User: The target is an acyl carrier protein from Streptomycetaceae, and the binder is a nanobody.

Target sequence: MTENTAVVDTAERARFVDAVRKGLSEVLNKDVSGADEGVRLFDELGLDSSSALELLITIEEILDVQFDAEDLEMTHFETVGSLADFVASEAGA

Starting nanobody: QLQLVESGGGLVQAGGSMRLSCAASRNTRRYIMGWHRQAPGKQRELVAKIYGGIIVYADSVKGRFTISRDNTKNTVYLQMNSLKVEDTAVYYCAADNLRTKEEYWGQGTQVTVSS

A model of the two together, with the target as the first chain:
């Protein structure tokens, strides 16, 4: 994965961040559309492994993209921002 | 259609170990792969599921069971350690297509844990 570090820090990245926020709101049944990129998904928003899987499915539907399971790591779920970076790299940024 | 075939079940003494295998007919990189089990007279329950680096375990098996996969062989494994009589069940491999939400199931393999 050669492009998951800093390739996408533009207005296009904001689109992926917003998709992550929308997915989180749907999966957690609460409005987190204002969540800062540094917000921790597990510790602060109450995500768990099952809801993390639901979140991925939801983001895939929102963006009409397909994730490659070989690329996915639990470290991608640290924060709103880290998940957005992973999603952007999977969309072929 | 995706085909799943479980193997590795059998009789094992309590406290023992056993490894189940689930061979898929094609690559499963876009599927949530999992193991479920059904004991006599009970509903089928989730044991473990895996998608990339994300793994979920049922509370009753945490610390004793490990799910893993080998993408080069299209195979998912369930390593079962410290087996208990309560683990006796038919174990089923399942695949959930992430995009279509369709489910695929194997035929099951019997695991019997004797005391």
């Amino acid at each position: 994965m050669t492009e998951n570090t800093a390739v996408v820090d533009t207005a296009e990245r904001a689109r992926f961040v917003d998709a992550v926020r929308k997915g989180l709101s749907e999966v957690l049944n609460k409005d987190v559309s204002g969540a800062d990129e540094g917000v921790r998904l597990f510790d602060e928003l109450g995500l768990d492994s099952s809801s993390a899987l639901e979140l991925l499915i939801t983001i895939e539907e929102i963006l009409d993209v397909q994730f490659d399971a070989e690329d996915l790591e639990m470290t991608h779920f640290e924060t709103v921002g880290s998940l957005a970076d992973f999603v952007a790299s999977e969309a072929g940024a | 259609q995706l085909q799943l075939v479980e193997s590795g079940g059998g009789l094992v003494q309590a406290g023992g170990s056993m490894r189940l295998s689930c061979a898929a007919s094609r690559n499963t990189r876009r599927y949530i792969m999992g193991w479920h089990r059904q004991a006599p007279g009970k509903q089928r329950e989730l044991v473990a599921k895996i998608y990339g680096g994300i793994i979920v375990y049922a509370d009753s098996v945490k610390g004793r069971f490990t799910i893993s996969r080998d993408n080069t062989k299209n195979t998912v494994y369930l390593q079962m350690n410290s087996l208990k009589v309560e683990d006796t069940a038919v174990y089923y491999c399942a695949a959930d297509n992430l995009r279509t939400k369709e489910e695929y199931w194997g035929q099951g393999t019997q695991v019997t844990v004797s005391s």

What is the site like?

Reply: It is mostly helical, with hydrophobic target residues such as Leu53, Leu56 and Met74 alongside acidic ones such as Asp68 and Glu70. Numbering is sequential along each chain, with no antibody scheme. All structures and outcomes here are computed, not measured in a laboratory.

User: Each step makes a substitution in the best design so far. Tell me whether p.Gly53Pro leaves the nanobody binding better or worse.

Reply: Far better, by prediction, so it carries forward. In CDR2, Gly53 makes a backbone hydrogen bond with target Leu72. Proline trades this for packing against target Leu72, Glu73 and Met74, and its ring may also steady the loop. Elsewhere, binder Arg29 gains contact with target Glu70 and binder Arg99 with target Glu60, while binder Arg30 loses a hydrogen bond to target Gln66.

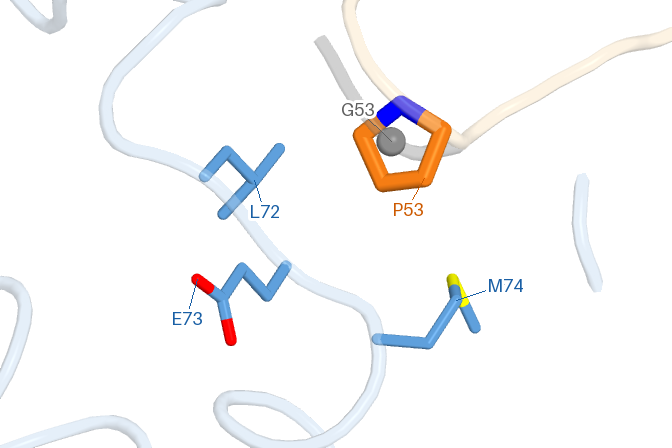
The p.Gly53Pro substitution, old residue gray and new orange, with target Leu72, Glu73 and Met74 in blue. In every panel, a dashed line is a polar contact in that particular model; the discussion ignores those that don't recur across predictions.

User: Is the p.Ile32Leu variant going to bind worse?

Reply: Yes, it is predicted to. Both side chains at this CDR1 position touch target Leu53, but binder Arg30 loses its hydrogen bond to the target's Phe67 backbone, and binder Leu98 leaves target Glu60. The altered branching may shift neighboring loops.

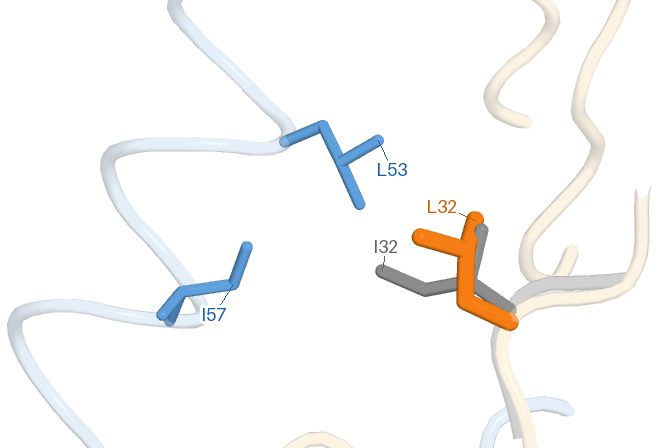
The p.Ile32Leu substitution with target Leu53 and Ile57.

User: Is p.Thr100Leu a weaker or stronger partner?

Reply: Apparently neither, as modelled, so threonine stays. In CDR3, leucine rests against target Gln66, which threonine only grazes. That gain may be offset as binder Leu98 and Arg99 lose contacts with target Glu60, and binder Lys101 loses its salt bridge to target Glu61.

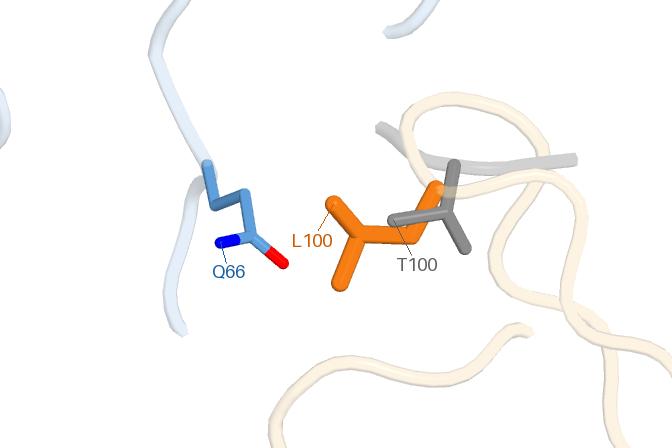
The p.Thr100Leu substitution with target Gln66.

User: Tell me whether p.Tyr51Pro leaves the nanobody binding the target better or worse than the best design so far.

Reply: Far worse, in the prediction. Tyr51 in CDR2 lies against target Leu53, Leu56, Ala69 and Leu72 and hydrogen-bonds to the target's Phe67 backbone. The variant cannot be placed reliably, so its contacts are unknown, but proline probably cannot cover that hydrophobic patch.

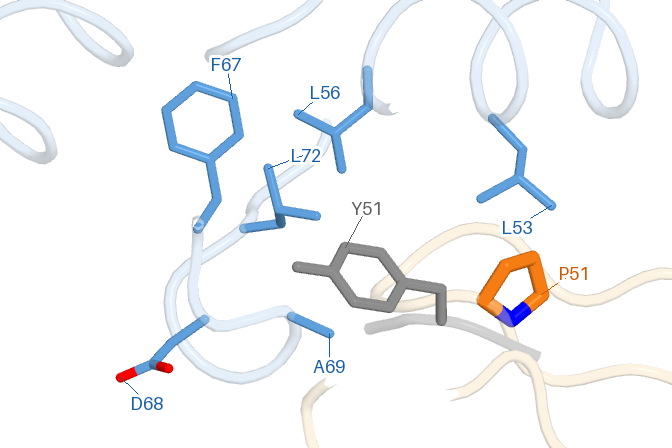
The p.Tyr51Pro substitution with target Leu53, Leu56, Phe67 and Leu72.

User: Will p.Val56Lys bind worse?

Reply: Yes, computed binding is far worse. Valine in CDR2 sits against target Ser49, whereas lysine only brushes target Ser49 and Ser50, though the binder's Ile55 backbone gains a hydrogen bond to that Ser49. A long, charged chain seems ill suited to this close approach.

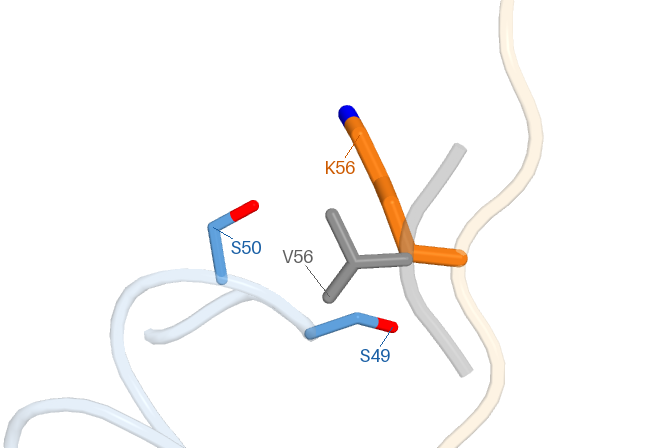
The p.Val56Lys substitution with target Ser49 and Ser50.

User: Is p.Tyr51Asp a weaker or stronger partner?

Reply: Much weaker, the prediction suggests. No dependable arrangement of the complex emerges. A short, charged side chain is presumably a poor replacement for a ring among the target's leucines.

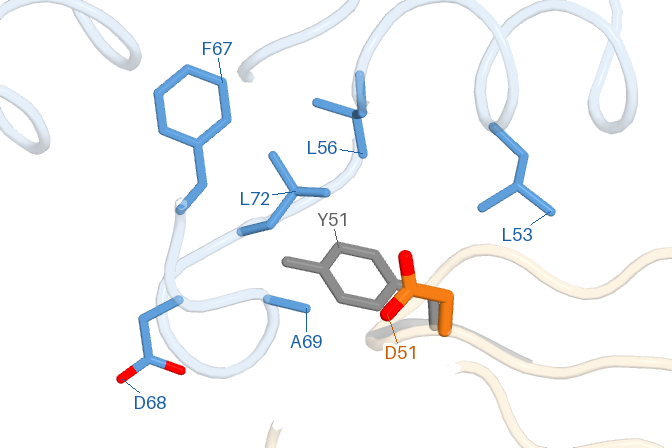
The p.Tyr51Asp substitution with target Leu53, Leu56, Phe67 and Leu72.

User: Tell me whether p.Ile54Phe binds better or worse than the best design so far.

Reply: Far worse, as modelled. Ile54 in CDR2 nestles among target Ser49, Ala52, Leu53, Leu72 and Phe77. Phenylalanine reaches target Leu56 and Met74 but gives up Leu53 and Leu72, and binder Arg29 loses its salt bridge to target Glu70. The ring may be too bulky to sit the same way.

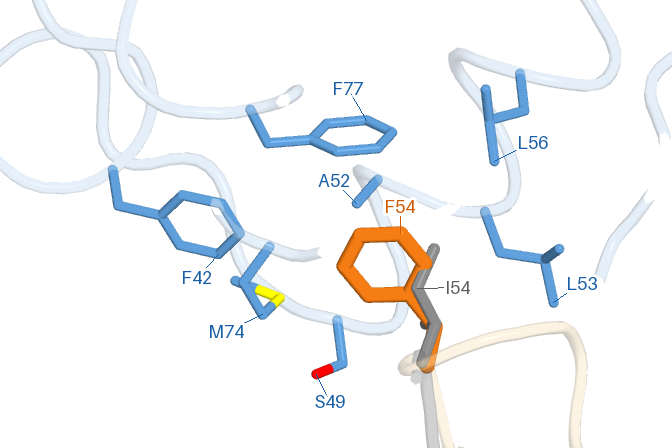
The p.Ile54Phe substitution with target Ala52, Leu53, Leu56, Met74 and Phe77.

User: Is p.Ile54Tyr going to bind worse?

Reply: Yes, far worse by prediction. Its placement is too uncertain to read contacts from, but tyrosine plausibly crowds the space isoleucine fills and brings a hydroxyl into largely nonpolar surroundings.

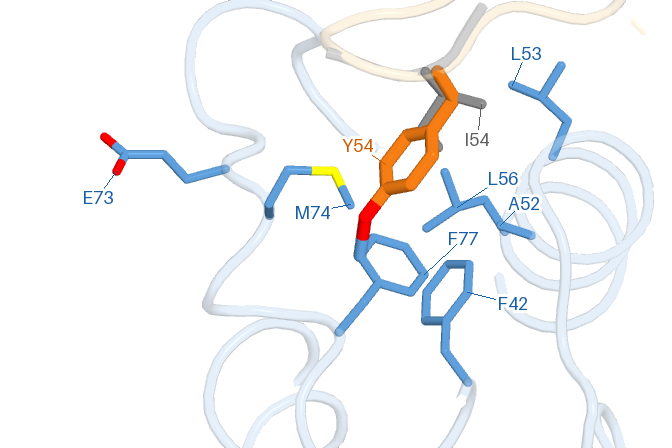
The p.Ile54Tyr substitution with target Ala52, Leu53, Met74 and Phe77.

User: Is p.Arg29Lys a weaker or stronger partner?

Reply: Weaker, it appears from the prediction. Arg29 in CDR1 forms salt bridges with target Asp68 and Glu70. Lysine keeps the Asp68 bridge and a backbone hydrogen bond to target Ala69, but loses Glu70. Binder Arg30 also loses its bonds to the target backbone at Gln66 and Phe67. Arginine's broad charged tip probably spans the acids better.

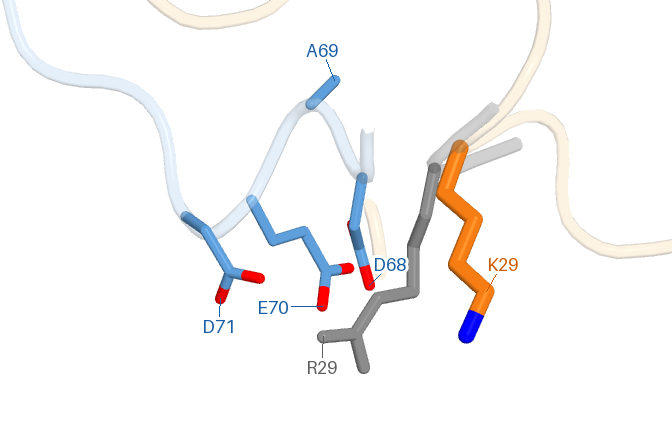
The p.Arg29Lys substitution with target Asp68, Ala69 and Glu70.

User: Does p.Arg29Gln leave the nanobody binding the target better or worse?

Reply: Worse, as computed. Glutamine hydrogen-bonds to target Glu70 and keeps the backbone link to target Ala69, but being neutral it forms no salt bridge, which likely matters here. Binder Asn71 also loses touch with target Glu70.

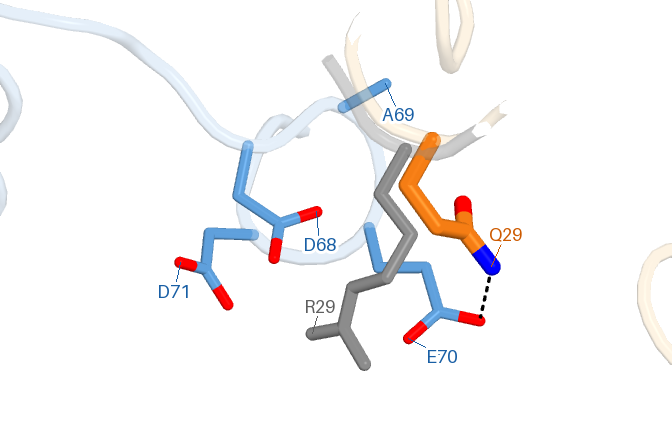
The p.Arg29Gln substitution with target Asp68, Ala69 and Glu70.

User: Will the p.Tyr51Phe variant bind worse?

Reply: No, it is predicted to bind better, and Phe51 joins Pro53 in the best design so far. The ring still meets target Leu53, Leu56, Ala69 and Leu72, and now lies against target Phe67 instead of hydrogen-bonding to its backbone. Perhaps that bond does not repay the cost of taking the hydroxyl out of water.

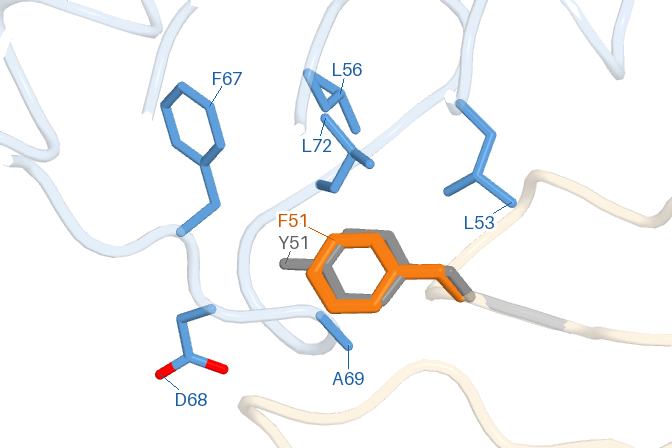
The p.Tyr51Phe substitution with target Leu53, Leu56, Phe67, Ala69 and Leu72.

User: Is p.Pro53Thr a weaker or stronger partner?

Reply: Weaker, as modelled. Threonine retains contact with target Met74 but not Leu72 or Glu73. Like glycine, it lacks the rigid ring that seems to fit this stretch.

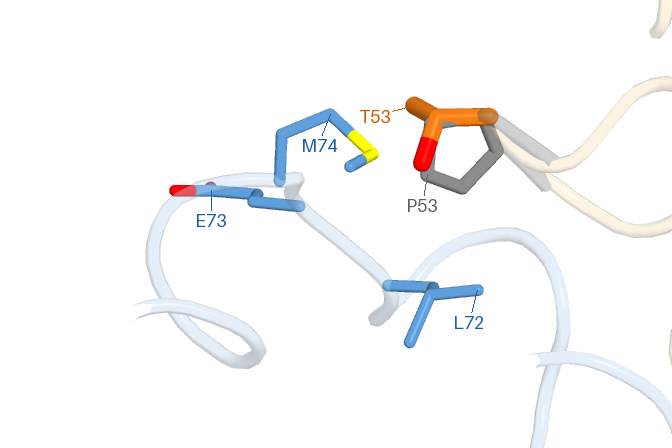
The p.Pro53Thr substitution with target Leu72, Glu73 and Met74.

User: Tell me whether p.Phe51Gln leaves the nanobody binding the target better or worse.

Reply: Far worse, by prediction. Glutamine touches target Leu53 and Ala69 but loses Leu56, Phe67 and Leu72, and binder Arg30 lets go of the target backbone. Together with proline and aspartate, this suggests the patch needs a broad, nonpolar ring.

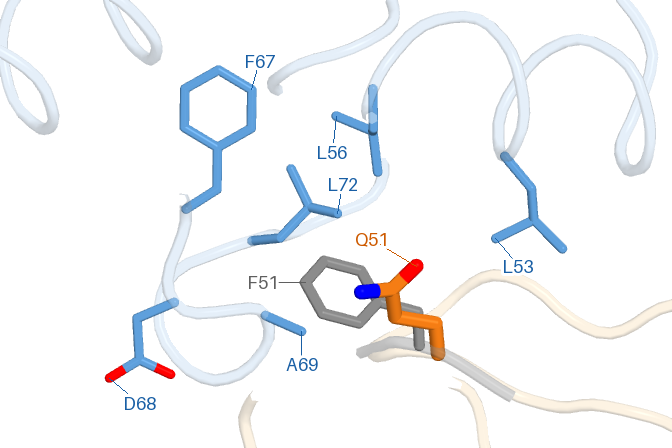
The p.Phe51Gln substitution with target Leu53, Leu56, Phe67, Ala69 and Leu72.

User: Is p.Ile54Leu going to bind worse?

Reply: No, predicted binding is about equal, and isoleucine stays. Leucine loses target Ser49 but keeps Ala52, Leu53, Leu72 and Phe77. An aliphatic chain of the same size apparently fits where aromatic rings do not.

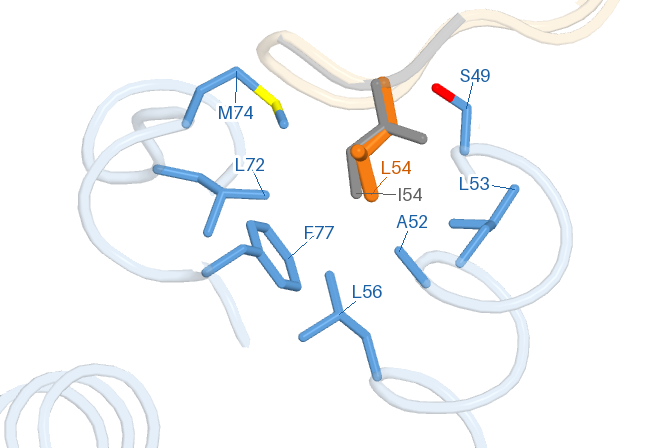
The p.Ile54Leu substitution with target Ser49, Ala52, Leu53, Leu72 and Phe77.

User: Is p.Arg29Ala a weaker or stronger partner?

Reply: Weaker, the computation suggests. Alanine keeps the backbone bond to target Ala69 and touches target Glu70, but the salt bridges disappear. New hydrogen bonds, from binder Asn27 to target Glu70 and binder Arg30 to target Gln66, seem not to compensate, and Arg30 loses its bonds to the target backbone.

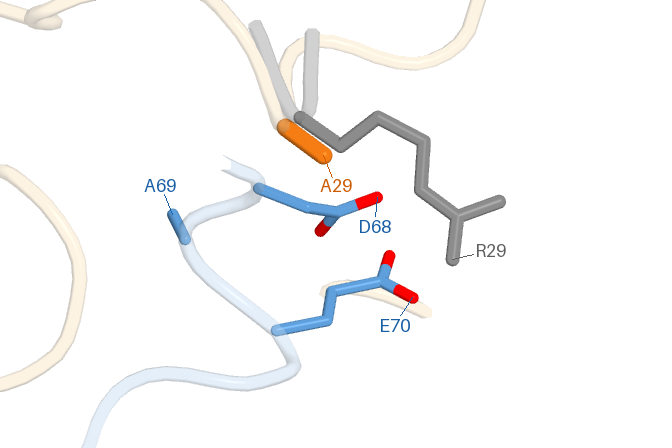
The p.Arg29Ala substitution with target Asp68, Ala69 and Glu70.

User: With p.Leu98Met, does the nanobody bind the target better or worse than the best design so far?

Reply: Neither; modelled binding looks about equal, so leucine stays. In CDR3, methionine preserves the contacts with target Ile57 and Glu60 and also reaches target Leu56. The contacts do not explain why that addition brings no clear benefit.

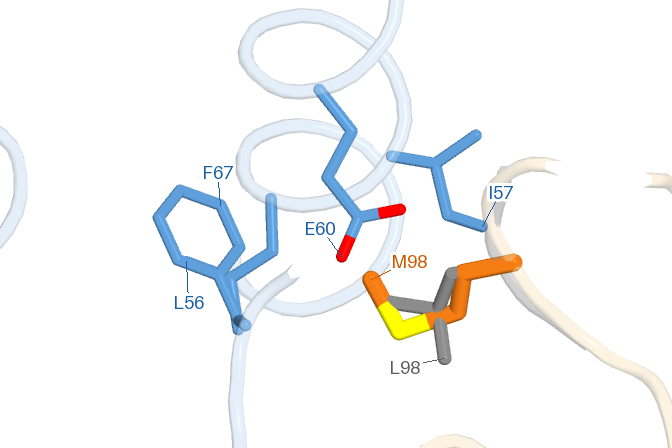
The p.Leu98Met substitution with target Leu56, Ile57 and Glu60.

User: Will p.Ile32Phe bind worse?

Reply: Yes, it is expected to. The ring keeps target Leu53 and adds Ile57, but binder Phe51, Ile54 and Leu98 lose target Leu53, Leu72 and Glu60, respectively. The added bulk may push these neighbors out of place.

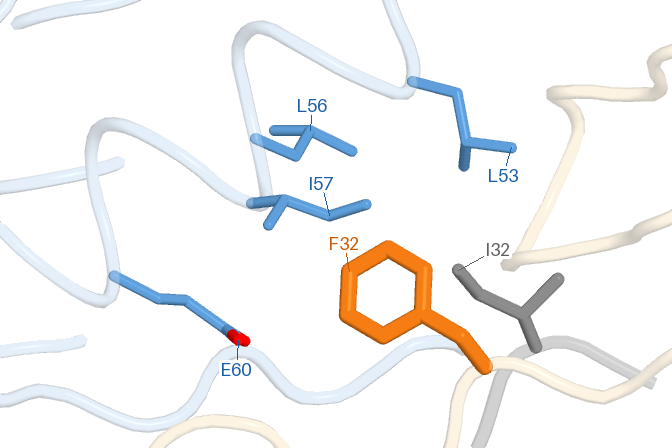
The p.Ile32Phe substitution with target Leu53, Leu56, Ile57 and Glu60.

User: Which design comes out best overall?

Reply: It is p.Tyr51Phe + p.Gly53Pro, predicted to bind far better than the start, with a confidently modelled interface.

Its sequence: QLQLVESGGGLVQAGGSMRLSCAASRNTRRYIMGWHRQAPGKQRELVAKIFGPIIVYADSVKGRFTISRDNTKNTVYLQMNSLKVEDTAVYYCAADNLRTKEEYWGQGTQVTVSS

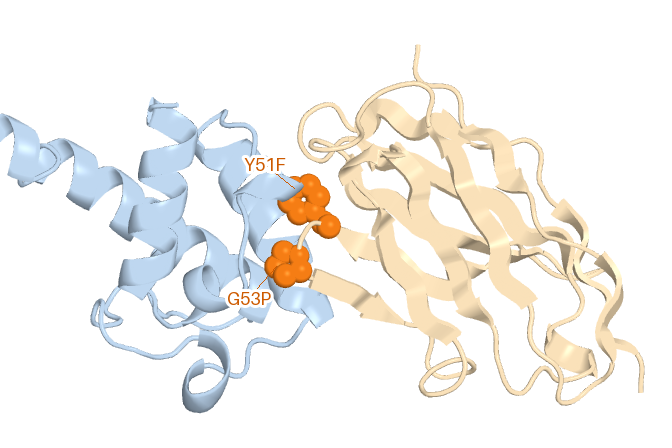
The whole complex, target pale blue and binder pale orange, with p.Tyr51Phe + p.Gly53Pro as orange spheres.

User: What does this target want from a binder?

Reply: The predictions favor a closely fitted, nonpolar CDR2: phenylalanine at binder position 51 against the target's leucines, proline at 53, isoleucine or leucine at 54, and compact valine at 56. Nearby, they favor isoleucine at 32 and accept leucine or methionine at 98.

Around this core, they favor positive side chains facing the target's acids: binder Arg29 with target Asp68 and Glu70, supported by binder Arg99 with target Asp64 and binder Lys101 with target Glu61. Binder Arg30 holds the target backbone, though positions 30, 99 and 101 are not varied here.

They disfavor proline, aspartate or glutamine at binder position 51, glycine or threonine at 53, aromatic rings at 54, lysine at 56, leucine or phenylalanine at 32, and replacing Arg29, even with lysine.